Side-chain swaps in a nanobody directed at a STAS domain protein

The target was a STAS domain protein from Methanomicrobiales.

Target sequence: MSAEITIIEGTTVVTLPRRFDTDSAPAVEKDLKPVIGRHPDRLLFDFSGTDYISSAGMRVLVKTLHTMKDGGGTVVFSSLNSHVEYVFEIAGFLKIFTICKTREKALKHLKKDG

Starting nanobody, numbered sequentially along the chain: QVQLVESGGGLVQAGGSLRLSCAASGYTSSIEIMGWYRQAPGKERELVAGIFIKFNFEYYADSVKGRFTISRDNAKNTVYLQMNSLKPEDTAVYYCAAKNDILSPPKYWGQGTQVTVSS

Folding the sequences together gives this model.
């Protein structure tokens, strides 16, 4: 299963699959590539439907952050459940990435910066 | 096994610069991330900067952004930390670390190198 990608209020919103793992990560990356290649100004990774992330999934996120940074764009994450939040913590990224409690707060955050 | 050897620490005046080096040797093909951590007396060890070995993604703690730059030598498994505009609060033991996996804690640590910034 791949991600759903839409535009909401000028922000590219990527809704990640239930399991963002070795099986799904290649499809998500394939769908993301043309979108981030156009260097959108604002991108939101929405975890509201995501129960699990693996190293393969996290690598797709990191690669996307790199491409977005090169284009001057901003990335925010939203709606992490406690398990995914713990994974971000043990990876050392919880304080590095901008993480909002809800999609709504993330969209507000991104509009203020853009 | 992987061995990490740091160098470049020392005493420097506030506002000055230092460059730390960390050379990795041994079974290095498994390393995904190399990075720098620091520990001041009485404090927990904290991330300073990290870099993915396979591609150019660098990340920094907020306290050092704009002042510190992590880089690597593509020909060798060596990473550097260029520390500019040093402040007394940067005083710590700096540790090189290596992670085999993005979602795991560092597996390998160097011995640490002292950086002391005088006011």
């Amino acid at each position: 299963m791949s991600a759903e990608i839409t535009i909401i209020e000028g922000t590219t919103v990527v809704t990640l699959p239930r399991r963002f793992d070795t099986d799904s990560a290649p499809a998500v990356e394939k769908d993301l590539k043309p979108v981030i290649g156009r260097h959108p100004d604002r991108l939101l990774f929405d975890f509201s439907g995501t129960d699990y992330i693996s190293s393969a999934g996290m690598r797709v996120l990191v690669k996307t952050l790199h491409t977005m940074k090169d284009g001057g764009g901003t990335v925010v994450f939203s709606s992490l459940n406690s398990h995914v939040e713990y994974v971000f913590e043990i990876a050392g990224f919880l304080k590095i990435f901008t993480i909002c409690k809800t999609r709504e707060k993330a969209l507000k955050h991104l509009k203020k910066d853009g | 096994q992987v061995q990490l050897v740091e160098s470049g620490g020392g005493l420097v005046q506030a506002g000055g610069s230092l460059r730390l080096s960390c050379a990795a040797s041994g079974y290095t093909s498994s390393i995904e991330i190399m990075g720098w951590y620091r520990q001041a007396p009485g404090k927990e060890r904290e991330l300073v900067a990290g870099i993915f070995i396979k591609f150019n993604f660098e990340y920094y703690a907020d306290s050092v952004k704009g002042r510190f730059t992590i880089s690597r030598d593509n020909a060798k498994n060596t990473v550097y930390l260029q520390m500019n505009s040093l402040k007394p609060e940067d005083t710590a033991v700096y540790y090189c670390a290596a992670k085999n996996d993005i979602l795991s804690p560092p597996k390998y640590w160097g011995q640490g190198t002292q950086v002391t910034v005088s006011s």

All structures and binding effects described here were predicted, and none was measured.

Round 1 made the swap p.Lys99Thr in the nanobody's CDR3, where the lysine hydrogen-bonded to the backbone of target Ala91. In the prediction, the change seemed to hurt. Threonine, probably too short to reach that backbone, kept no stable contact. Nanobody Phe55 gained target Arg59, but nanobody Tyr59 and Ile102 left target Phe93, and Asp101 lost its hydrogen bond to target Ser55. The starting design remained the current lead.

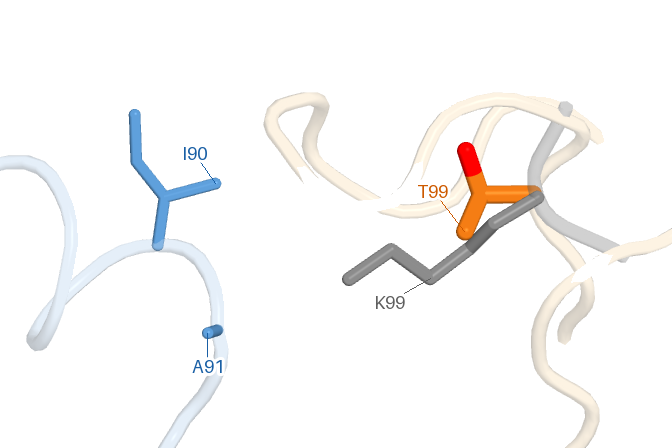
Close-up of p.Lys99Thr, with the old side chain in gray, the new one in orange and target Ile90 and Ala91 in blue. Here and below, any dashes link polar atoms that lie close in one sampled model; a bond that most other predictions lack is treated as absent in the text.

Round 2 introduced p.Asn56Gly in CDR2, where the asparagine only grazed target His66. The predicted effect on binding was roughly neutral. Glycine kept the same marginal contact, suggesting that the asparagine side chain contributed little. The swap was not retained.

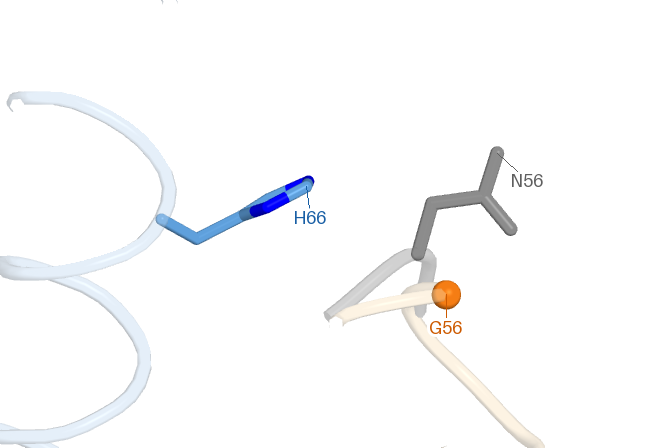
The p.Asn56Gly swap beside target His66.

In round 3, p.Lys99Arg replaced the lysine bonded to the backbone of target Ala91. As a variant of the current lead, it was predicted to be a much weaker binder, and it was dropped. No reliable binding mode emerged. Arginine preserves the positive charge and can also donate hydrogen bonds, so the size of the loss had no evident explanation.

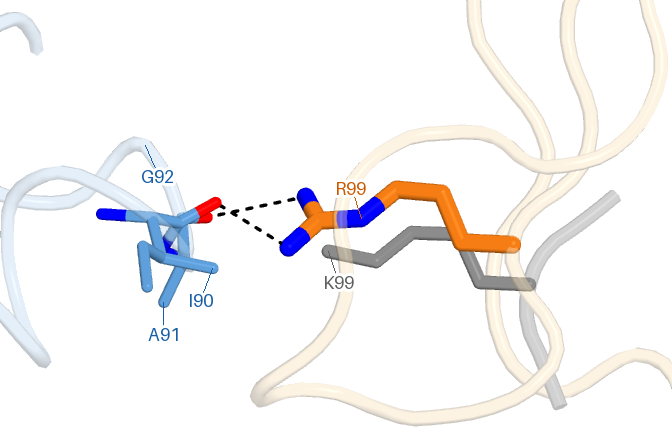
The p.Lys99Arg swap near target Ile90, Ala91 and Gly92.

Round 4 combined p.Phe55Ile, p.Lys99Arg and p.Leu103Val. In CDR2, Phe55 had rested on target Val62 and Lys63; in CDR3, Lys99 had bonded to target Ala91, and Leu103 had lain against target Ser54, Ser55, Met58 and Val87. Of the two designs, the better predicted binder was the current lead, which was kept. Ile55 only brushed target Val62, Lys63 and His66, while Val103 retained just Ser55 and Val87. Arg99 lay against target Ile90 and Ala91 and bonded to both backbones, and nanobody Ile102 and Pro105 gained Ala91 and Ile90, respectively. However, nanobody Phe52 and Tyr59 left target Phe93, and the Asp101 hydrogen bond disappeared. These losses may have outweighed the gains, though no single swap could be blamed.

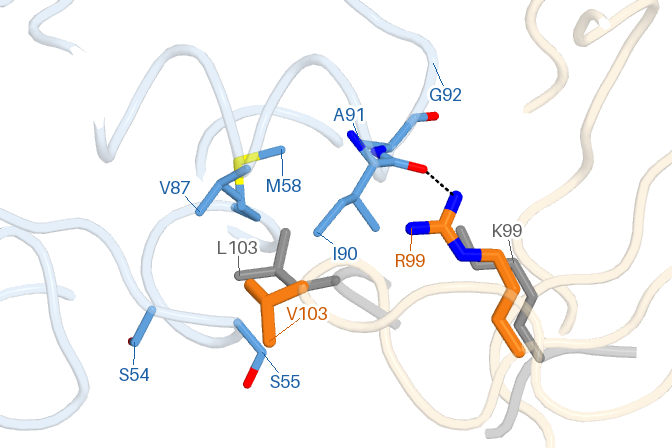
The p.Leu103Val and p.Lys99Arg swaps with target Ser55, Met58, Val87, Ile90 and Ala91.

Round 5 placed p.Asn56Thr at the position that skimmed target His66. Were it adopted, the target would be held more weakly according to the prediction, so it was set aside. Residue 56 now made a backbone hydrogen bond to His66, and the contacts did not explain the decline.

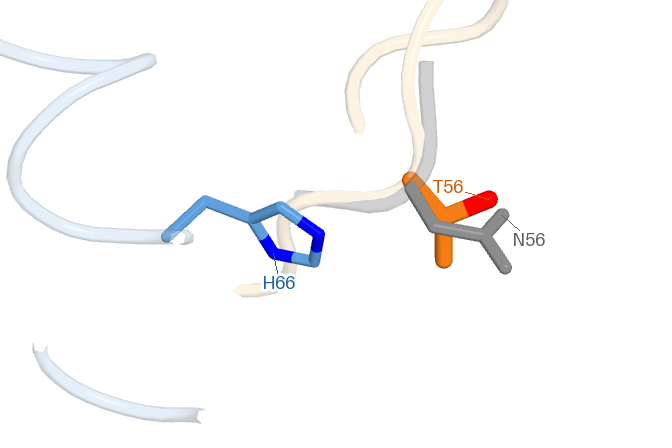
The p.Asn56Thr swap beside target His66.

Round 6 shortened a CDR2 side chain with p.Glu58Asp; the glutamate had made only glancing contact with target Lys69. The change seemed to do little or nothing to modelled binding. Aspartate kept both the charge and the faint contact, consistent with a peripheral role. The current lead was unchanged.

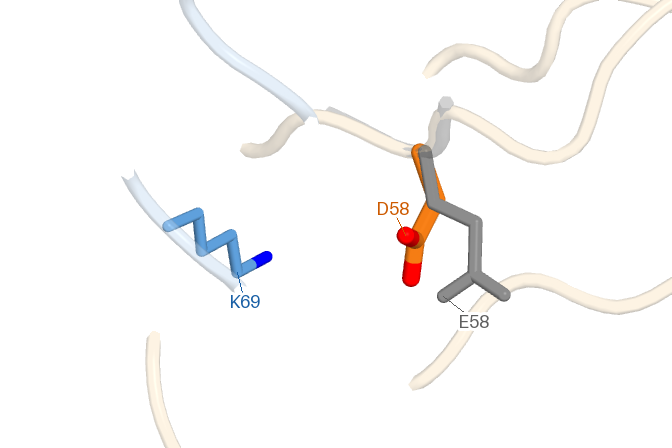
The p.Glu58Asp swap beside target Lys69.

Round 7 added a hydroxyl group with p.Phe52Tyr, at a CDR2 ring that sat against target Val62 and Phe93. The computed effect on binding was about neutral. Tyrosine kept Val62 and bonded to the backbone of target Ala91, but lost Phe93. Nanobody Phe55 gained target His66, and Phe57 gained target Ile96 and Phe97. Meanwhile, nanobody Tyr59 and Ile102 left Phe93, and Ile102 also left target Ser55. Gains and losses apparently balanced, and the swap was not kept.

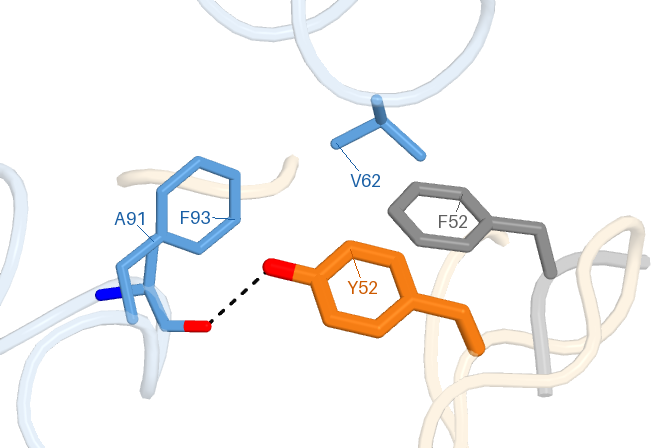
The p.Phe52Tyr swap among target Val62, Ala91 and Phe93.

In round 8, p.Lys99Tyr replaced the hydrogen-bond donor to target Ala91. The variant was predicted to bind far more weakly than the current lead and was discarded. Its placement on the target was uncertain. A rigid, uncharged ring may be less able than a flexible basic chain to approach the backbone there.

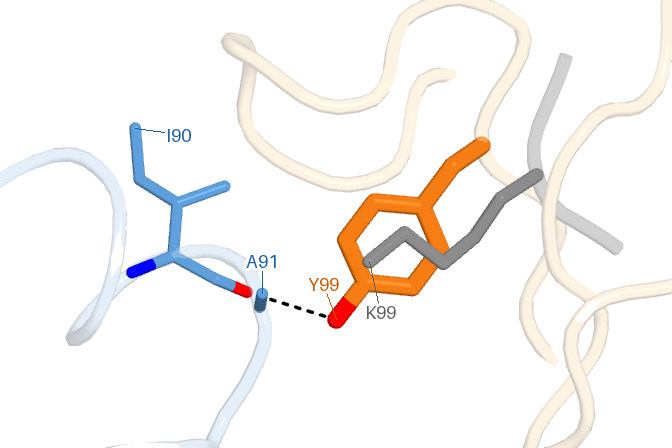
The p.Lys99Tyr swap near target Ile90 and Ala91.

Round 9 made p.Leu103Met, exchanging the leucine nestled against target Ser54, Ser55, Met58 and Val87. Between the variant and the current lead, the prediction favored the lead by a wide margin. The variant had no dependable docked structure. Since methionine is also hydrophobic, the site may have depended on leucine's branched shape.

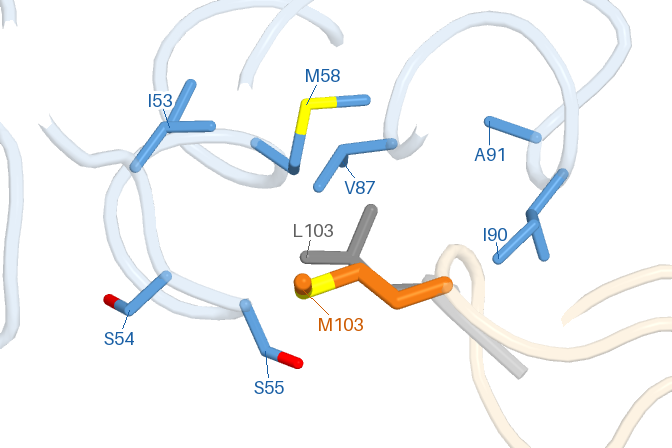
The p.Leu103Met swap with target Ser54, Ser55, Met58 and Val87.

Round 10 joined p.Phe55Gln, p.Ile102Val and p.Leu103Glu. Phe55 had contacted target Val62 and Lys63, CDR3 residue Ile102 had met target Ser55, Met58 and Phe93, and Leu103 had covered the patch around target Val87. With these swaps adopted, the target was expected to be held far more weakly, and they were rejected. The complex could not be modelled with confidence. Trimming one hydrophobic side chain and making two others polar plausibly undermined the packing, although their separate effects were unresolved.

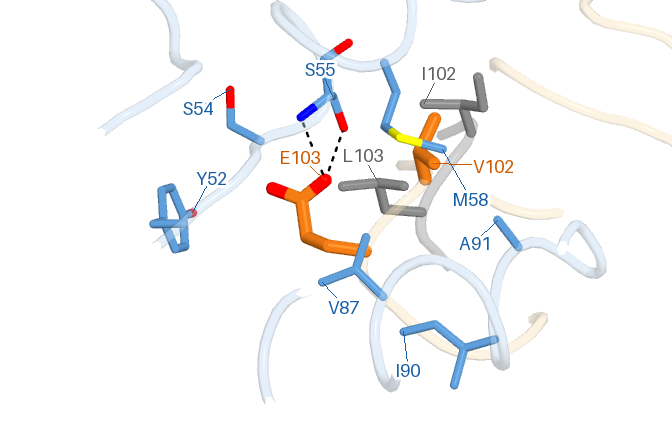
The p.Leu103Glu and p.Ile102Val swaps with target Ser55, Met58, Val87 and Ala91.

Round 11 lengthened the side chain at the fringe of target His66 with p.Asn56Gln. The change seemed to hurt predicted binding and was not kept. Like threonine, glutamine made a backbone hydrogen bond to His66. Nanobody Phe57 gained target Phe97, Ile102 gained target Ala91, and Glu58 formed a salt bridge with target Lys69, while Tyr59 lost target Phe93. The added contacts did not account for the result. Asparagine and glycine both tolerate unusual backbone angles, so loop geometry may have mattered more here.

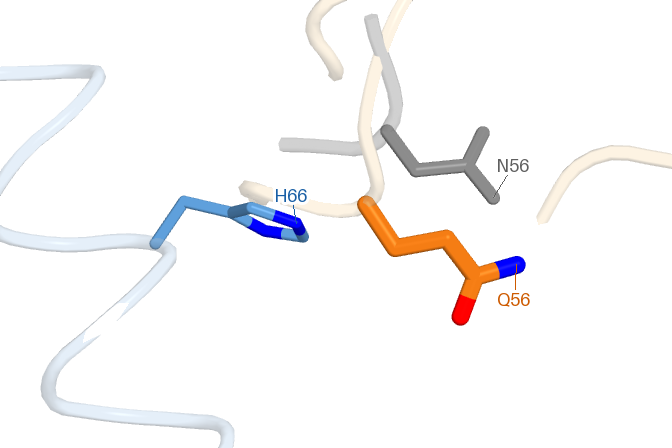
The p.Asn56Gln swap beside target His66.

Round 12 introduced p.Tyr59Leu in CDR2, where the tyrosine lay on target Phe93 and Ile96. The predicted effect on binding was negative, leaving the current lead in place. Leucine reached both residues, but nanobody Phe52 lost its contact with Phe93. The broader aromatic ring may have helped hold this hydrophobic cluster together.

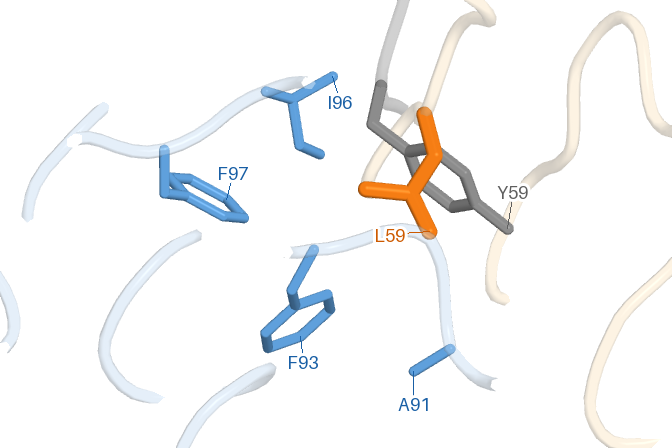
The p.Tyr59Leu swap with target Ala91, Phe93, Ile96 and Phe97.

Round 13 comprised p.Phe57Glu, p.Asp101Gly and p.Leu103Phe. In CDR2, Phe57 had leaned on target Val62, Leu65 and His66; in CDR3, Asp101 had hydrogen-bonded to target Ser55, and Leu103 had sat by target Met58 and Val87. This variant was computed to be a far weaker binder than the current lead and went no further. It gave no trustworthy complex. A charge on a hydrophobic helix face, a missing hydrogen bond and extra bulk could each have contributed.

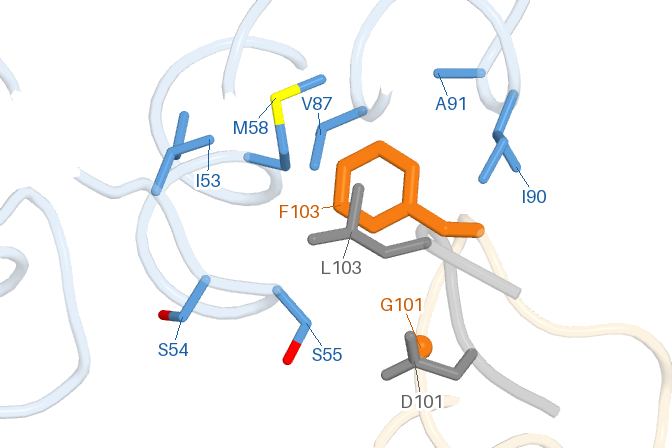
The p.Leu103Phe and p.Asp101Gly swaps with target Ser54, Ser55, Met58 and Val87.

In round 14, p.Phe52Arg replaced the ring between target Val62 and Phe93. Of the two designs, the current lead was by far the better predicted binder. The variant found no well-defined position on the target. Arginine would bring a charge into a nonpolar site close to target Arg59 and Lys63, which probably suited it less than either aromatic residue.

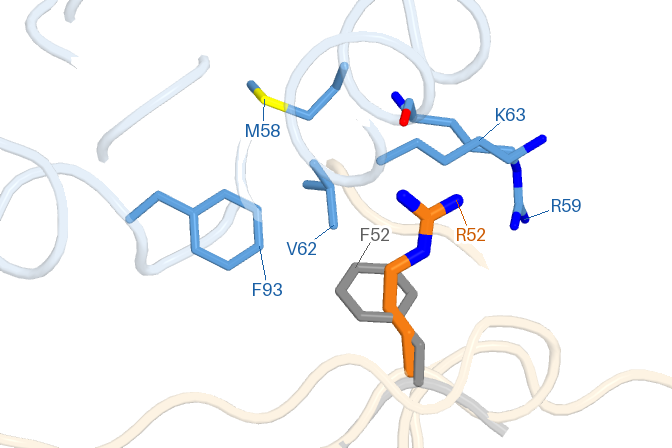
The p.Phe52Arg variant laid onto the earlier design's pose, with target Met58, Arg59, Val62, Lys63 and Phe93.

Round 15 exchanged isomers with p.Ile102Leu, where the isoleucine contacted target Ser55, Met58 and Phe93. Were it adopted, the predicted hold on the target would be much weaker, so isoleucine stayed. No convincing binding mode was obtained. With size and hydrophobicity nearly unchanged, isoleucine's branch close to the backbone may have mattered for fit or loop shape.

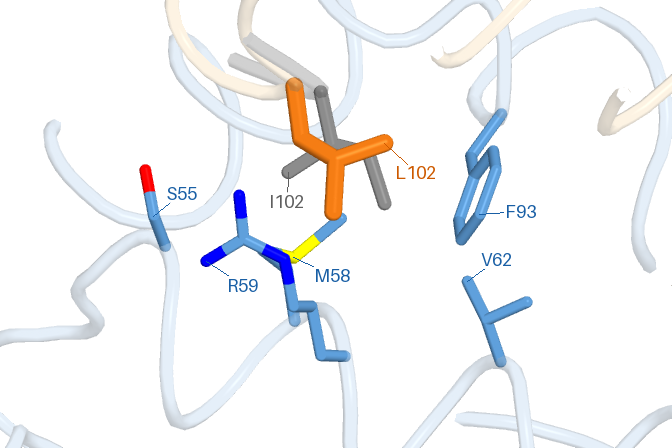
The p.Ile102Leu swap with target Ser55, Met58, Arg59, Val62 and Phe93.

Round 16 made three CDR2 swaps, p.Phe55Arg, p.Asn56Gly and p.Glu58Thr. Phe55 had rested on target Val62 and Lys63, while Asn56 and Glu58 had skimmed target His66 and Lys69, respectively. Together the changes seemed to hurt predicted binding severely, and none was kept. The docking was unreliable. Glycine had been tolerated alone, so a more positive loop facing target Arg59, Lys63 and Lys69 was a plausible, unisolated cause.

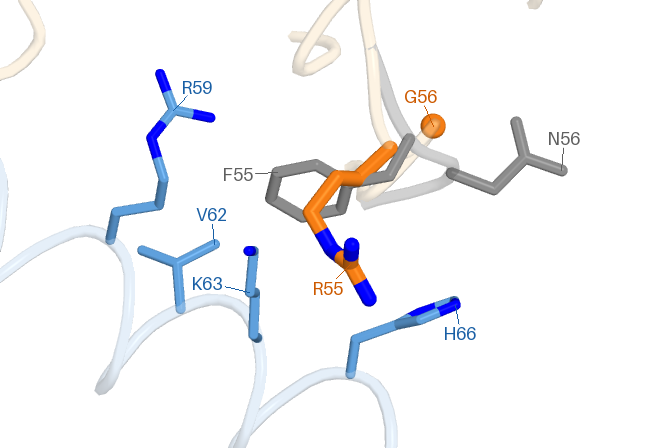
The p.Phe55Arg and p.Asn56Gly swaps, with the variant laid onto the earlier design's pose beside target Arg59, Val62, Lys63 and His66.

Round 17 brought together p.Asn56Gly, p.Tyr59Asp and p.Leu103Val. Asn56 had grazed target His66, Tyr59 had covered target Phe93 and Ile96, and Leu103 had met target Ser54, Ser55, Met58 and Val87. The modelled effect on binding was strongly negative, and the current lead stood. No contacts could be assigned with confidence. A carboxylate at one hydrophobic patch and a shorter side chain at another may both have been costly.

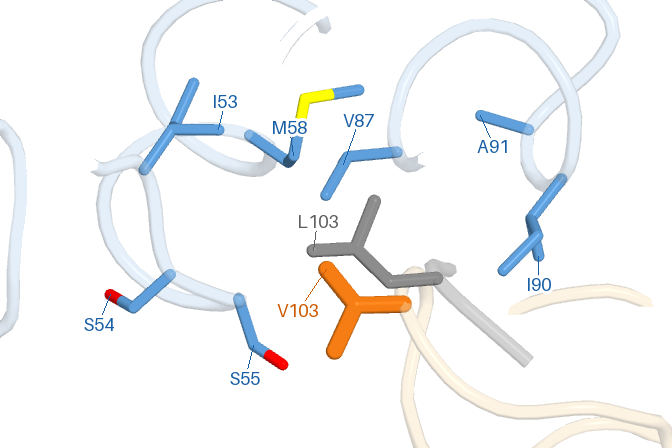
The p.Leu103Val swap with target Ser54, Ser55, Met58 and Val87.

Round 18 combined p.Phe57Tyr, p.Lys99Arg and p.Ser104Ala. Phe57 had lain on target Val62, Leu65 and His66, Lys99 had bonded to target Ala91, and Ser104 in CDR3 had brushed target Ile90. The variant was predicted to be a stronger binder and became the current lead, with all three swaps carried forward. Tyr57 and Ala104 kept their predecessors' contacts, while Arg99 both bonded to the Ala91 backbone and pressed against that residue. Nanobody Phe55 and Ile102 each gained target Arg59. The added packing may have helped, but no one swap could be credited. Given its poor prediction alone, Arg99 apparently depended on the accompanying changes.

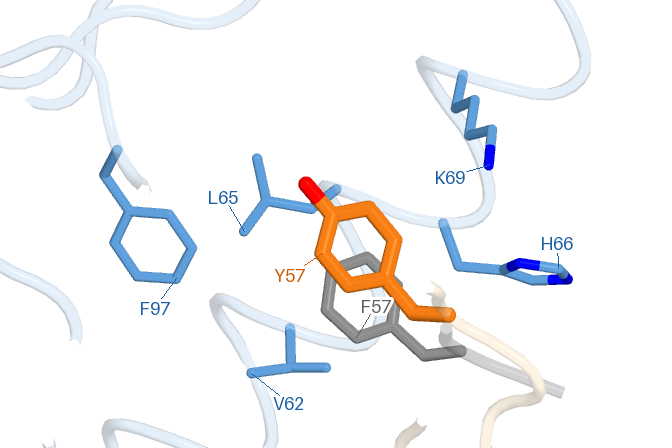
The p.Phe57Tyr swap with target Val62, Leu65, His66, Lys69 and Phe97.

Round 19 applied p.Phe55Ile to this new lead, in which Phe55 contacted target Arg59, Val62 and Lys63 and made a backbone hydrogen bond to His66. Of the two, the better predicted binder was the variant, and the swap was retained. Ile55 gave up Arg59 and the hydrogen bond but settled against Val62, Lys63 and His66. A compact branched side chain may have fitted this helix face more closely. It had only brushed those residues in round 4, so its fit probably depended on the rest of the design.

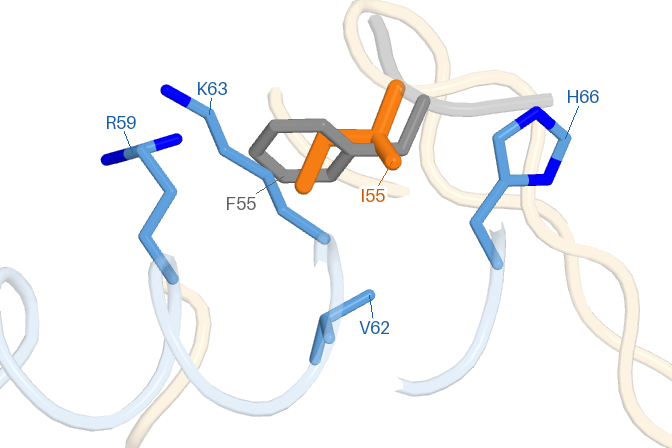
The p.Phe55Ile swap with target Arg59, Val62, Lys63 and His66.

The best design overall thus carried p.Phe55Ile, p.Phe57Tyr, p.Lys99Arg and p.Ser104Ala. It was predicted to bind far better than the starting nanobody, with a confidently modelled interface.

Final nanobody sequence: QVQLVESGGGLVQAGGSLRLSCAASGYTSSIEIMGWYRQAPGKERELVAGIFIKINYEYYADSVKGRFTISRDNAKNTVYLQMNSLKPEDTAVYYCAARNDILAPPKYWGQGTQVTVSS

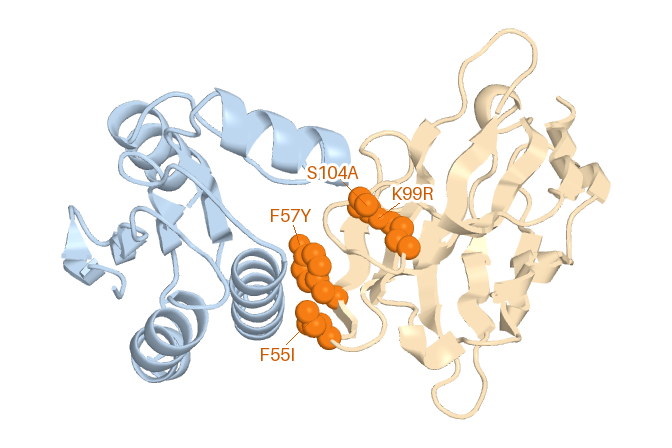
The whole final complex, with the target in pale blue, the nanobody in pale orange and the side chains that differ from the start as orange spheres.

Overall, the predictions favored closely fitted hydrophobic side chains over the target's helical surface and adjoining loop. In CDR3, Ile102 covered target Ser55, Met58 and Arg59, and Leu103 covered Ser54, Ser55, Met58 and Val87. In CDR2, Ile55 and Tyr57 lay along the target helix from Val62 to His66. Aromatic rings were favored at nanobody position 52, against target Val62 and Phe93, and at position 59, against target Phe93 and Ile96; framework Leu47 also met Ile96.

The favored polar contacts were a salt bridge from CDR1 Glu32 to target Arg59 and a hydrogen bond from Asp101 to target Ser55, neither tested in isolation, and a long basic residue at nanobody position 99 reaching the target Ala91 backbone. Arginine was favored there only alongside Tyr57 and Ala104.

The predictions argued against threonine or tyrosine at nanobody position 99, threonine or glutamine at 56, and even conservative replacements of Ile102 or Leu103. They also disfavored every variant that put a charge at hydrophobic positions 52, 55, 57, 59 or 103, although only the charge at 52 was tested alone.